Interviewer: The target is a CoA-binding protein from Myxococcia, possibly one domain of it: MGLAVAPETAETSRVELPSHVADLLGRTRRQGTIVAVLGASNDRSKFGNIIVRDLVRKGFSVRPINPHASEVCGLPCHPTLAAAGRIHIADFVVPPEVSRRIVSDLKGSEADVLWFQPGSFDAEVVALARTKVPLVVAGPCIMVEAE

The starting antibody Fv, with heavy (HC) and light (LC) chains each numbered sequentially, is: VH: EVQLVQSGAEVKKPGASVKVSCKASGYTFDDHRIYWVRQAPGQGLEWIGEILIEVDVINFNEKFKSRATLTVDTSTSTAYLELSSLRSEDTAVYYCARGVTKPYWGQGTLVTVSS VL: DIQMTQSPSSLSASVGDRVTITCKASQNVYSDLAWFQQKPGKAPKGLIYSASTLQSGVPSRFSGSGSGTDFTLTISSLQPEDFATYYCQQYRNKPWTFGQGTKVEIK

This is the structural model for those sequences.
Amino acid sequence: MGLAVAPETAETSRVELPSHVADLLGRTRRQGTIVAVLGASNDRSKFGNIIVRDLVRKGFSVRPINPHASEVCGLPCHPTLAAAGRIHIADFVVPPEVSRRIVSDLKGSEADVLWFQPGSFDAEVVALARTKVPLVVAGPCIMVEAE
Amino acid sequence: EVQLVQSGAEVKKPGASVKVSCKASGYTFDDHRIYWVRQAPGQGLEWIGEILIEVDVINFNEKFKSRATLTVDTSTSTAYLELSSLRSEDTAVYYCARGVTKPYWGQGTLVTVSS
Amino acid sequence: DIQMTQSPSSLSASVGDRVTITCKASQNVYSDLAWFQQKPGKAPKGLIYSASTLQSGVPSRFSGSGSGTDFTLTISSLQPEDFATYYCQQYRNKPWTFGQGTKVEIK
Repeated sequence: MGLAVAPETAETSRVELPSHVADLLGRTRRQGTIVAVLGASNDRSKFGNIIVRDLVRKGFSVRPINPHASEVCGLPCHPTLAAAGRIHIADFVVPPEVSRRIVSDLKGSEADVLWFQPGSFDAEVVALARTKVPLVVAGPCIMVEAE
Repeated sequence: EVQLVQSGAEVKKPGASVKVSCKASGYTFDDHRIYWVRQAPGQGLEWIGEILIEVDVINFNEKFKSRATLTVDTSTSTAYLELSSLRSEDTAVYYCARGVTKPYWGQGTLVTVSS
Repeated sequence: DIQMTQSPSSLSASVGDRVTITCKASQNVYSDLAWFQQKPGKAPKGLIYSASTLQSGVPSRFSGSGSGTDFTLTISSLQPEDFATYYCQQYRNKPWTFGQGTKVEIK
């Protein structure tokens, strides 16, 4: 079981990741790692776009999630996490209130890891996420951690 | 409004190569993948591969990986499929297509491989 | 690779008939399934994506259902322009694969 939490606004140091999470990001593993990006966007200035592009370029299998788009960055986009199927990492790029609503509806089988980007969580969201899955990462940017 | 216009029919001998072009208009070329599908006469559809233009990622059906090349020229909004070491069983109509959930298809290019 | 199997391979029907075509995937494709219509000498035309979402401009007599491995395309009242070959396609895993097609012919 693992929890990695960094301050919401501090991005200057890496947080140690649980070993399974680190393995999912590894260069030899990542082609088989499925990452859902919740809050994916076709707006090139938003992190929901930047993260999708970055992770695809790095070799991850990316599944964008956005209820208002059918494709993001040329990838099929799903309206909900549940519609995207079984995934390894759910990367949250939405406001904390949206994160909480999504997490409250999870059964716990949708993803191995719930990963909250800076600005997408608060203490309540993290506590709730821990009741759904054993592996929660909150605060670090997935683009930084997945070199 | 979205259009994919392909190059004309080709007749090739076994062992040759063919390069089919697919010129796109009516949308932002980089925003959507281009993929290629072929259909042998009287047969079904077979996916060859794709290029995700924005991130320059190419995926192939393993069947074609050693013989197929996918490229784009973003200045002319044109995608290309090159297939080498042609055999008679490569005789087919070759289609380019854009998008997954809202697909637009080119008109097709007949490639005939005969001795 | 995920094999897609359509049933039937062909059928004969009259204008006004209800037509049902099934598609079975060899592995779970969730709802990542599209249906296409193809007329002789023409490129395929998208009808449905995400198993049940109708493409813009496609008549409401077309509908799709199913998830996982079993999918159905239904034409509620066949029209003269609906005589064509229909293909399902999964886009869950690469390579993307198509069913072998179902030819709908005039009776």

Designer: All structures and binding effects here are computed predictions, and none is measured.

Interviewer: Compared with the start, does LC Y30R/Y91V improve binding?

Designer: No, predicted binding declines sharply. LC Y30 in CDR-L1 rests on target G85, and LC Y91 in CDR-L3 on target P76. The mutant has no reliable pose, perhaps because neither replacement offers a flat ring to these loop residues.

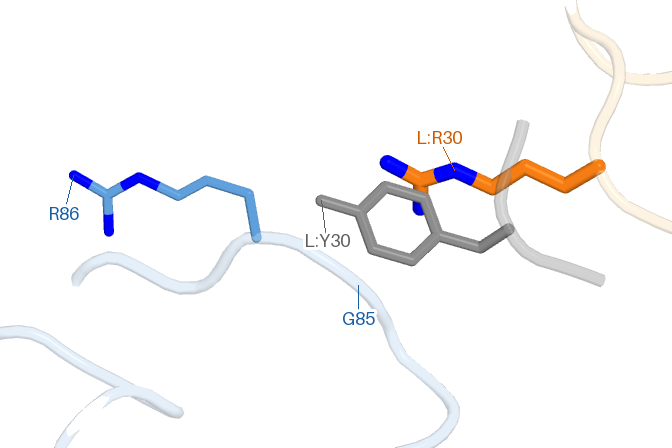
LC Y30R near target G85 and R86, with old side chains gray, new ones orange and target residues blue. Throughout, dashed lines are the polar contacts of just the one model drawn; the text follows the consensus of the predictions, so the two can differ.

Interviewer: Does LC Y30W/D32I confer improved recognition?

Designer: No, predicted recognition is far worse. These CDR-L1 substitutions enlarge the ring against target G85 and remove an acid grazing target H78. With the resulting pose uncertain, neither can be singled out.

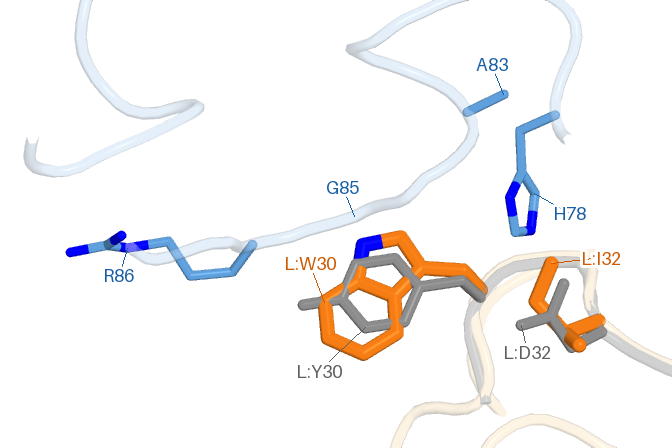
LC Y30W/D32I, overlaid on the earlier pose, with target H78, A83, G85 and R86.

Interviewer: What does HC E54F/LC Y91D do to the interaction?

Designer: It loosens the modelled interaction greatly, leaving no dependable pose. HC E54 in CDR-H2 forms salt bridges with target R44 and R53, which phenylalanine cannot make. Aspartate at LC 91 also puts a charge where a ring covered target P76. Either could be costly.

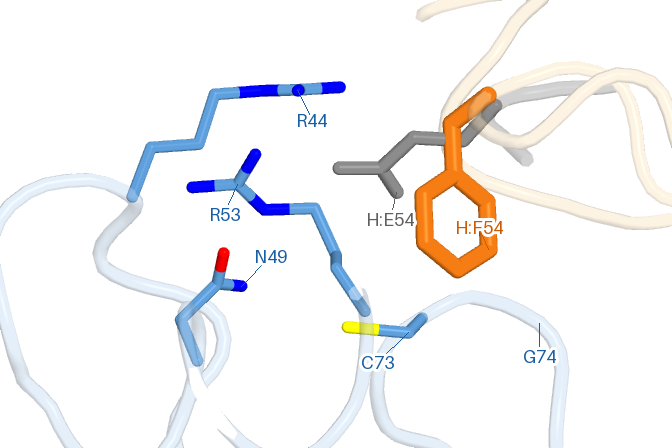
HC E54F with target R44, N49, R53, C73 and G74.

Interviewer: Does HC V55S/V57T weaken the interaction?

Designer: Yes, it is predicted to weaken it severely. In CDR-H2, HC V55 lies against target R53 and R57, while HC V57 brushes target V56. The mutant cannot be placed confidently, suggesting that this helix prefers nonpolar partners to hydroxyls.

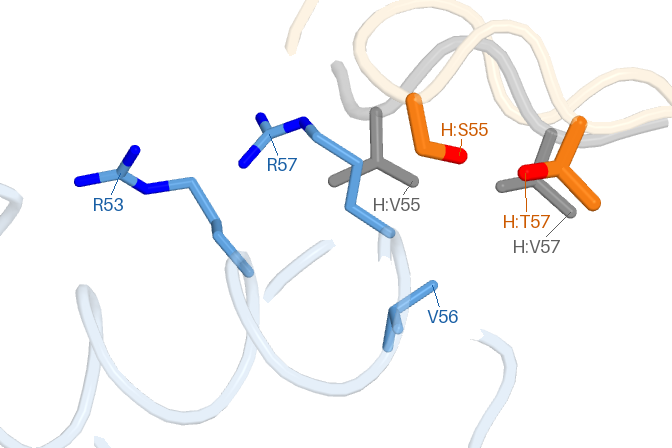
HC V55S/V57T, overlaid on the earlier pose, with target R53, V56 and R57.

Interviewer: Against the running best, still the start, does HC E54K improve binding?

Designer: No, predicted binding drops steeply, with no trustworthy pose. Lysine replaces the acid pairing with target R44 and R53, and those arginines probably repel it.

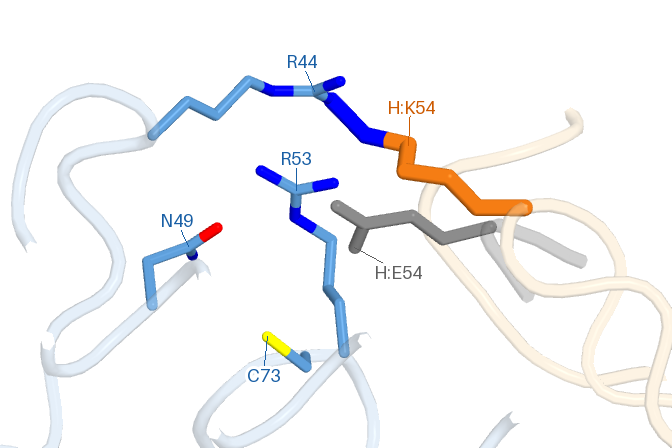
HC E54K with target R44, N49, R53 and C73.

Interviewer: Is recognition improved by HC T101I/LC Y30E?

Designer: No, modelled recognition worsens greatly, and the pose is unresolved. HC T101 in CDR-H3 hydrogen-bonds to target S70 and E71, and isoleucine lacks its hydroxyl. The ring on target G85 disappears too, so the cause is ambiguous.

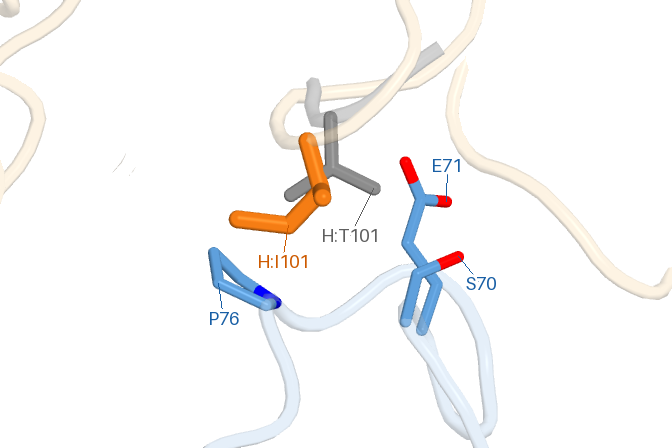
HC T101I with target S70, E71 and P76.

Interviewer: How does HC E54M affect the interaction?

Designer: It tightens the predicted interaction and becomes the running best. Methionine gives up both salt bridges but still packs against target R44 and R53, and adds target C73. A flexible, neutral chain apparently fits here better than glutamate, without lysine's repulsion.

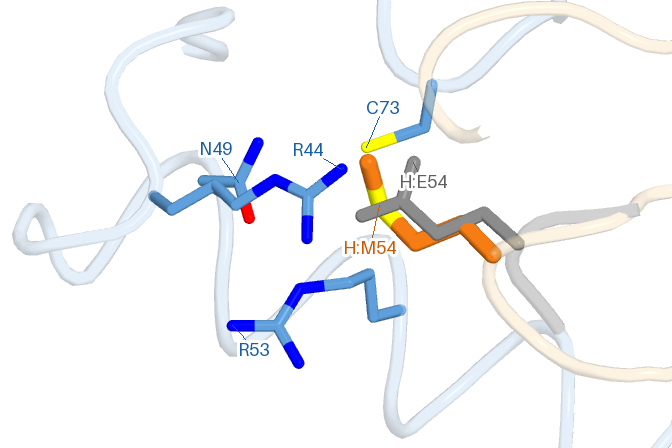
HC E54M with target R44, N49, R53 and C73.

Interviewer: Does adding HC R33S/V100T weaken the interaction?

Designer: No, the computed interaction tightens, and both substitutions carry forward. HC 33 in CDR-H1 goes from hydrogen-bonding with the target G74 backbone to only slight contact. Threonine at HC 100 in CDR-H3 keeps valine's backbone hydrogen bond to target E71 and its packing on target P76. These contacts do not explain the gain.

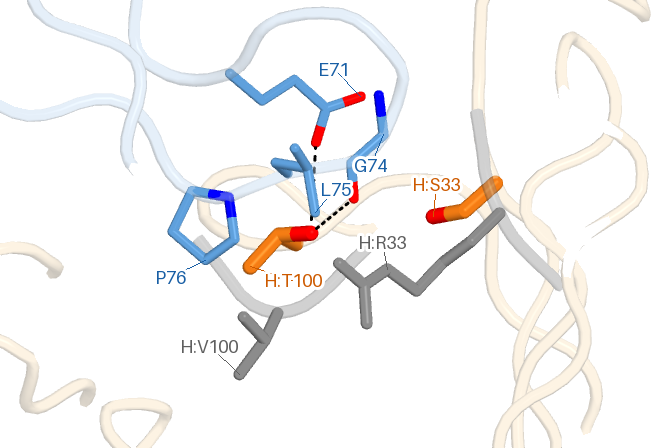
HC R33S/V100T with target E71, G74, L75 and P76.

Interviewer: Compared with that running best, does HC G99Y improve binding?

Designer: No, predicted binding declines. The CDR-H3 glycine hardly reaches target E71, whereas tyrosine presses against target E71 and P76. However, HC T100 loses target P76 and framework LC Y49 loses target S70, so the ring may displace its neighbours.

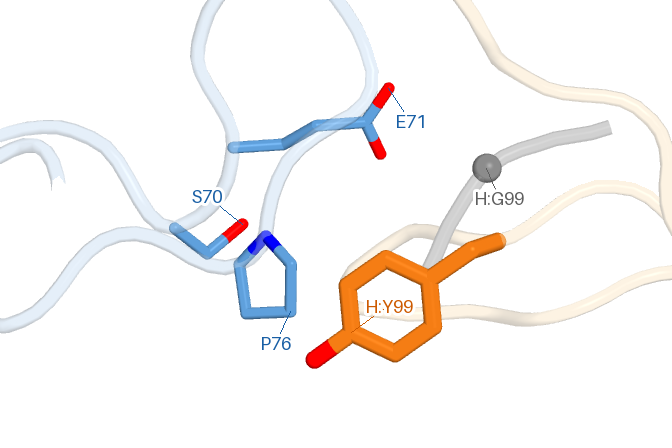
HC G99Y with target S70, E71 and P76.

Interviewer: Does HC D31V/H32D confer improved recognition?

Designer: No, predicted recognition is about the same, so the running best stays. In CDR-H1, HC 31 loses its salt bridge to target R44, and HC 32, previously without steady contact, brings an acid near target E71. Packing on target R57 and S70 also lapses. The contacts alone would suggest a worse result.

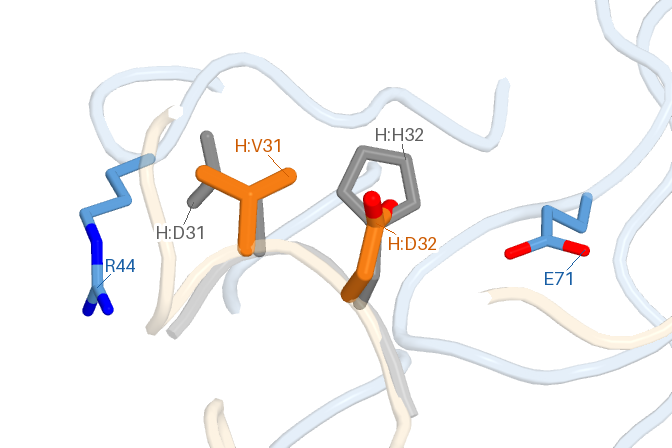
HC D31V/H32D with target R44 and E71.

Interviewer: What does HC H32Y/K102E do to the interaction?

Designer: Nothing notable; the modelled interaction holds, and neither substitution is kept. Tyrosine only skims target E71. At HC 102 in CDR-H3, glutamate turns lysine's faint contact with target S70 into a hydrogen bond, without evident net benefit.

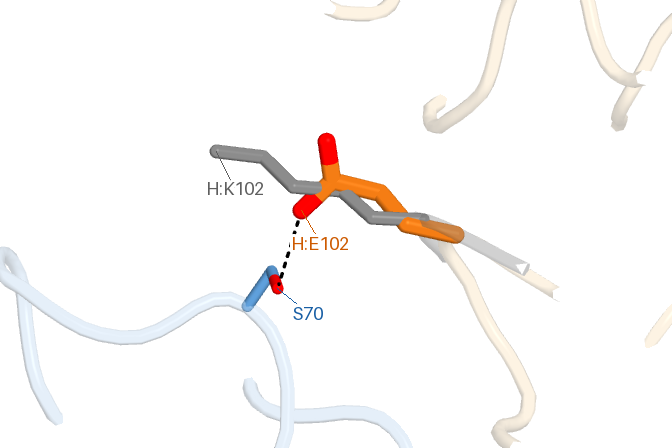
HC K102E with target S70.

Interviewer: Does HC T100I/LC N93R weaken the interaction?

Designer: No, it is predicted to be essentially unaffected, and the running best stands. Isoleucine loses the backbone bond to target E71 and packing on target P76, while LC 93 in CDR-L3 loses a marginal contact with target R63. Bonding to target H78 and packing on target S70 also go, but LC Y30 and R92 gain target R86, possibly compensating.

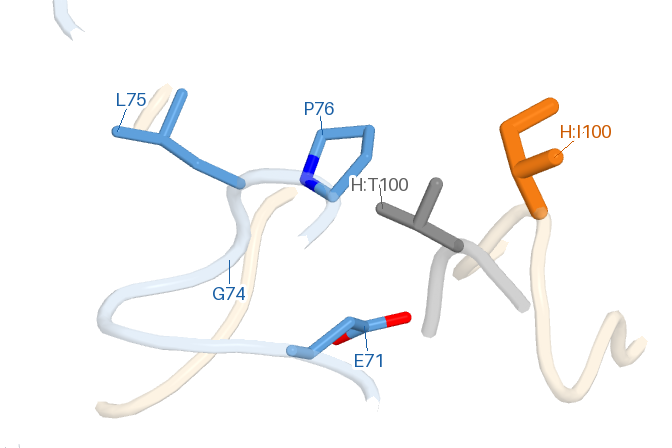
HC T100I with target E71, G74, L75 and P76.

Interviewer: Does HC S33R/LC Y91F bind better than the running best?

Designer: No, predicted binding falls sharply. Arginine regains its hydrogen bond to target G74, and phenylalanine still covers target P76. Elsewhere, HC D31 trades its target R44 salt bridge for target N42 and G74, and contacts with target R57 and H78 vanish. The returning bulk or the missing hydroxyl could be responsible.

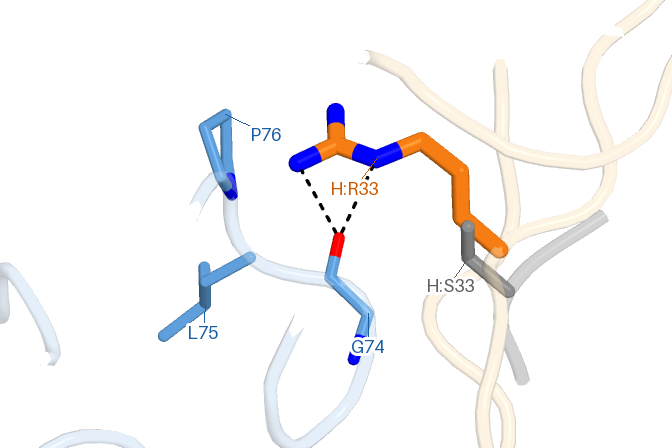
HC S33R with target G74, L75 and P76.

Interviewer: Does LC Y91P improve recognition?

Designer: No, computed recognition is much worse. Proline scarcely reaches target P76, and HC T101 and LC Y49 lose their hold on target S70, despite new CDR-H1 packing on target E71 and G74. This single substitution suggests that the tyrosine anchors the interface.

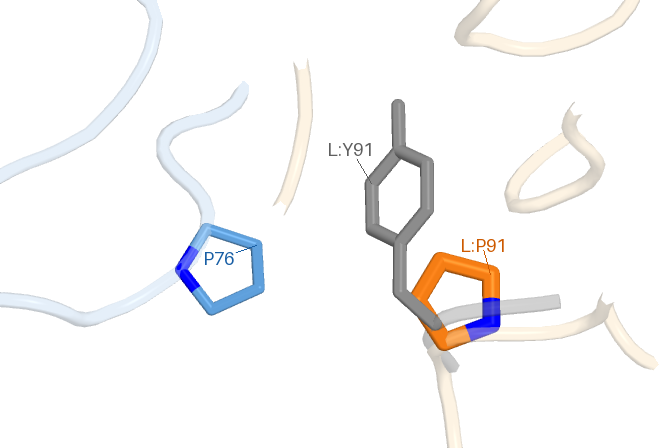
LC Y91P with target P76.

Interviewer: What does HC D30F do to the interaction?

Designer: It loosens the predicted interaction. This CDR-H1 aspartate only grazes target R44, while phenylalanine packs against it, but HC T101 loses its hydrogen bond to target S70. An acid near that arginine may be worth more than extra packing.

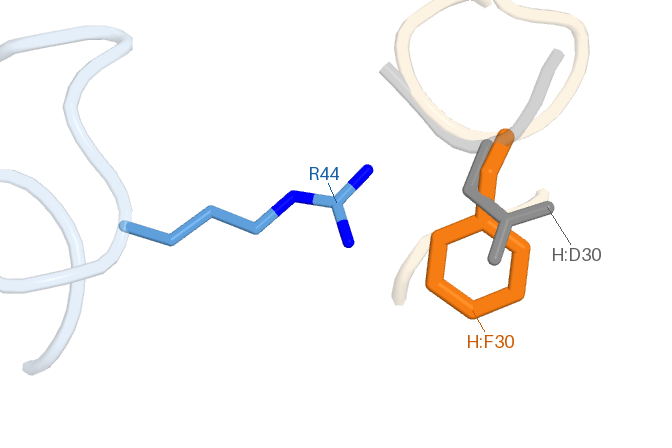
HC D30F with target R44.

Interviewer: Does HC D31Y/LC D32S weaken the interaction?

Designer: No, the predicted interaction tightens, making this the running best. HC 31 exchanges its target R44 salt bridge for packing on target N42 and a backbone hydrogen bond to target G74. LC 32 gives up the hydrogen bond and packing it has with target H78 in the previous best. HC H32 and S33 settle onto target E71 and G74, though contacts with target R57 and S70 are lost. A snugger CDR-H1 may explain the gain, but neither substitution is isolated.

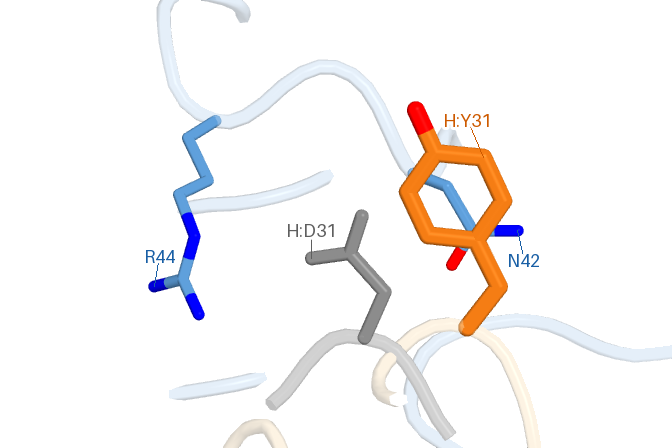
HC D31Y with target N42 and R44.

Interviewer: Compared with the running best, does HC Y31H improve binding?

Designer: No, predicted binding is on a par, so tyrosine stays. Histidine still packs on target N42 but lacks the backbone bond to target G74, suggesting that this bond is dispensable.

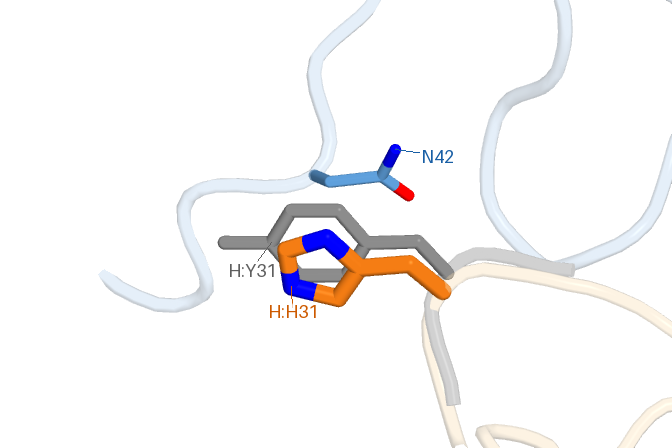
HC Y31H with target N42.

Interviewer: Which design is best overall?

Designer: The one carrying HC D31Y/R33S/E54M/V100T and LC D32S. It is predicted to bind far better than the start, with a confidently modelled interface.

Its sequence is: VH: EVQLVQSGAEVKKPGASVKVSCKASGYTFDYHSIYWVRQAPGQGLEWIGEILIMVDVINFNEKFKSRATLTVDTSTSTAYLELSSLRSEDTAVYYCARGTTKPYWGQGTLVTVSS VL: DIQMTQSPSSLSASVGDRVTITCKASQNVYSSLAWFQQKPGKAPKGLIYSASTLQSGVPSRFSGSGSGTDFTLTISSLQPEDFATYYCQQYRNKPWTFGQGTKVEIK

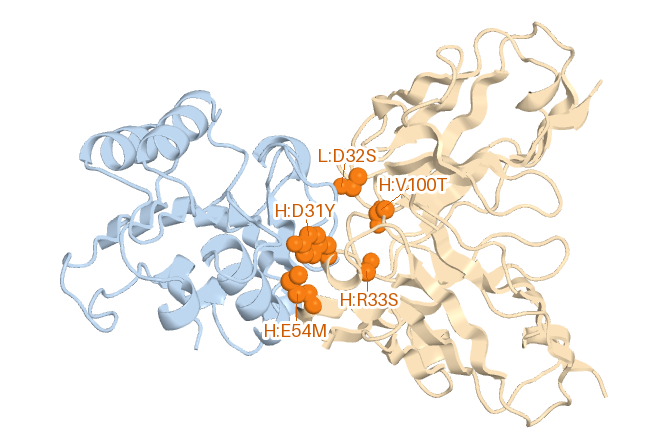
The final complex, with the target pale blue, the binder pale orange and side chains that differ from the start as orange spheres.

Interviewer: What does this target want from a binder?

Designer: The predictions favor close packing along the target loop from S70 to P76. That means tyrosine at LC 91, joined by LC W96 on target P76, and glycine at HC 99. Serine at HC 33 and threonine at HC 100, favored as a pair, hydrogen-bond to target G74 and E71. Either tyrosine or histidine at HC 31 covers target N42.

Around target R44, R53 and C73, they favor methionine at HC 54, with aspartate at HC 30 forming the final design's salt bridge to target R44. Valines at HC 55 and 57 suit the helix bearing target V56. Tyrosine at LC 30 covers target G85 and R86, although it is only ever replaced alongside another residue.

They disfavor lysine at HC 54, proline at LC 91, bulky rings at HC 30 or 99, and hydroxyls replacing both CDR-H2 valines. An added contact is no guarantee of better predicted binding, especially when neighbouring residues lose theirs.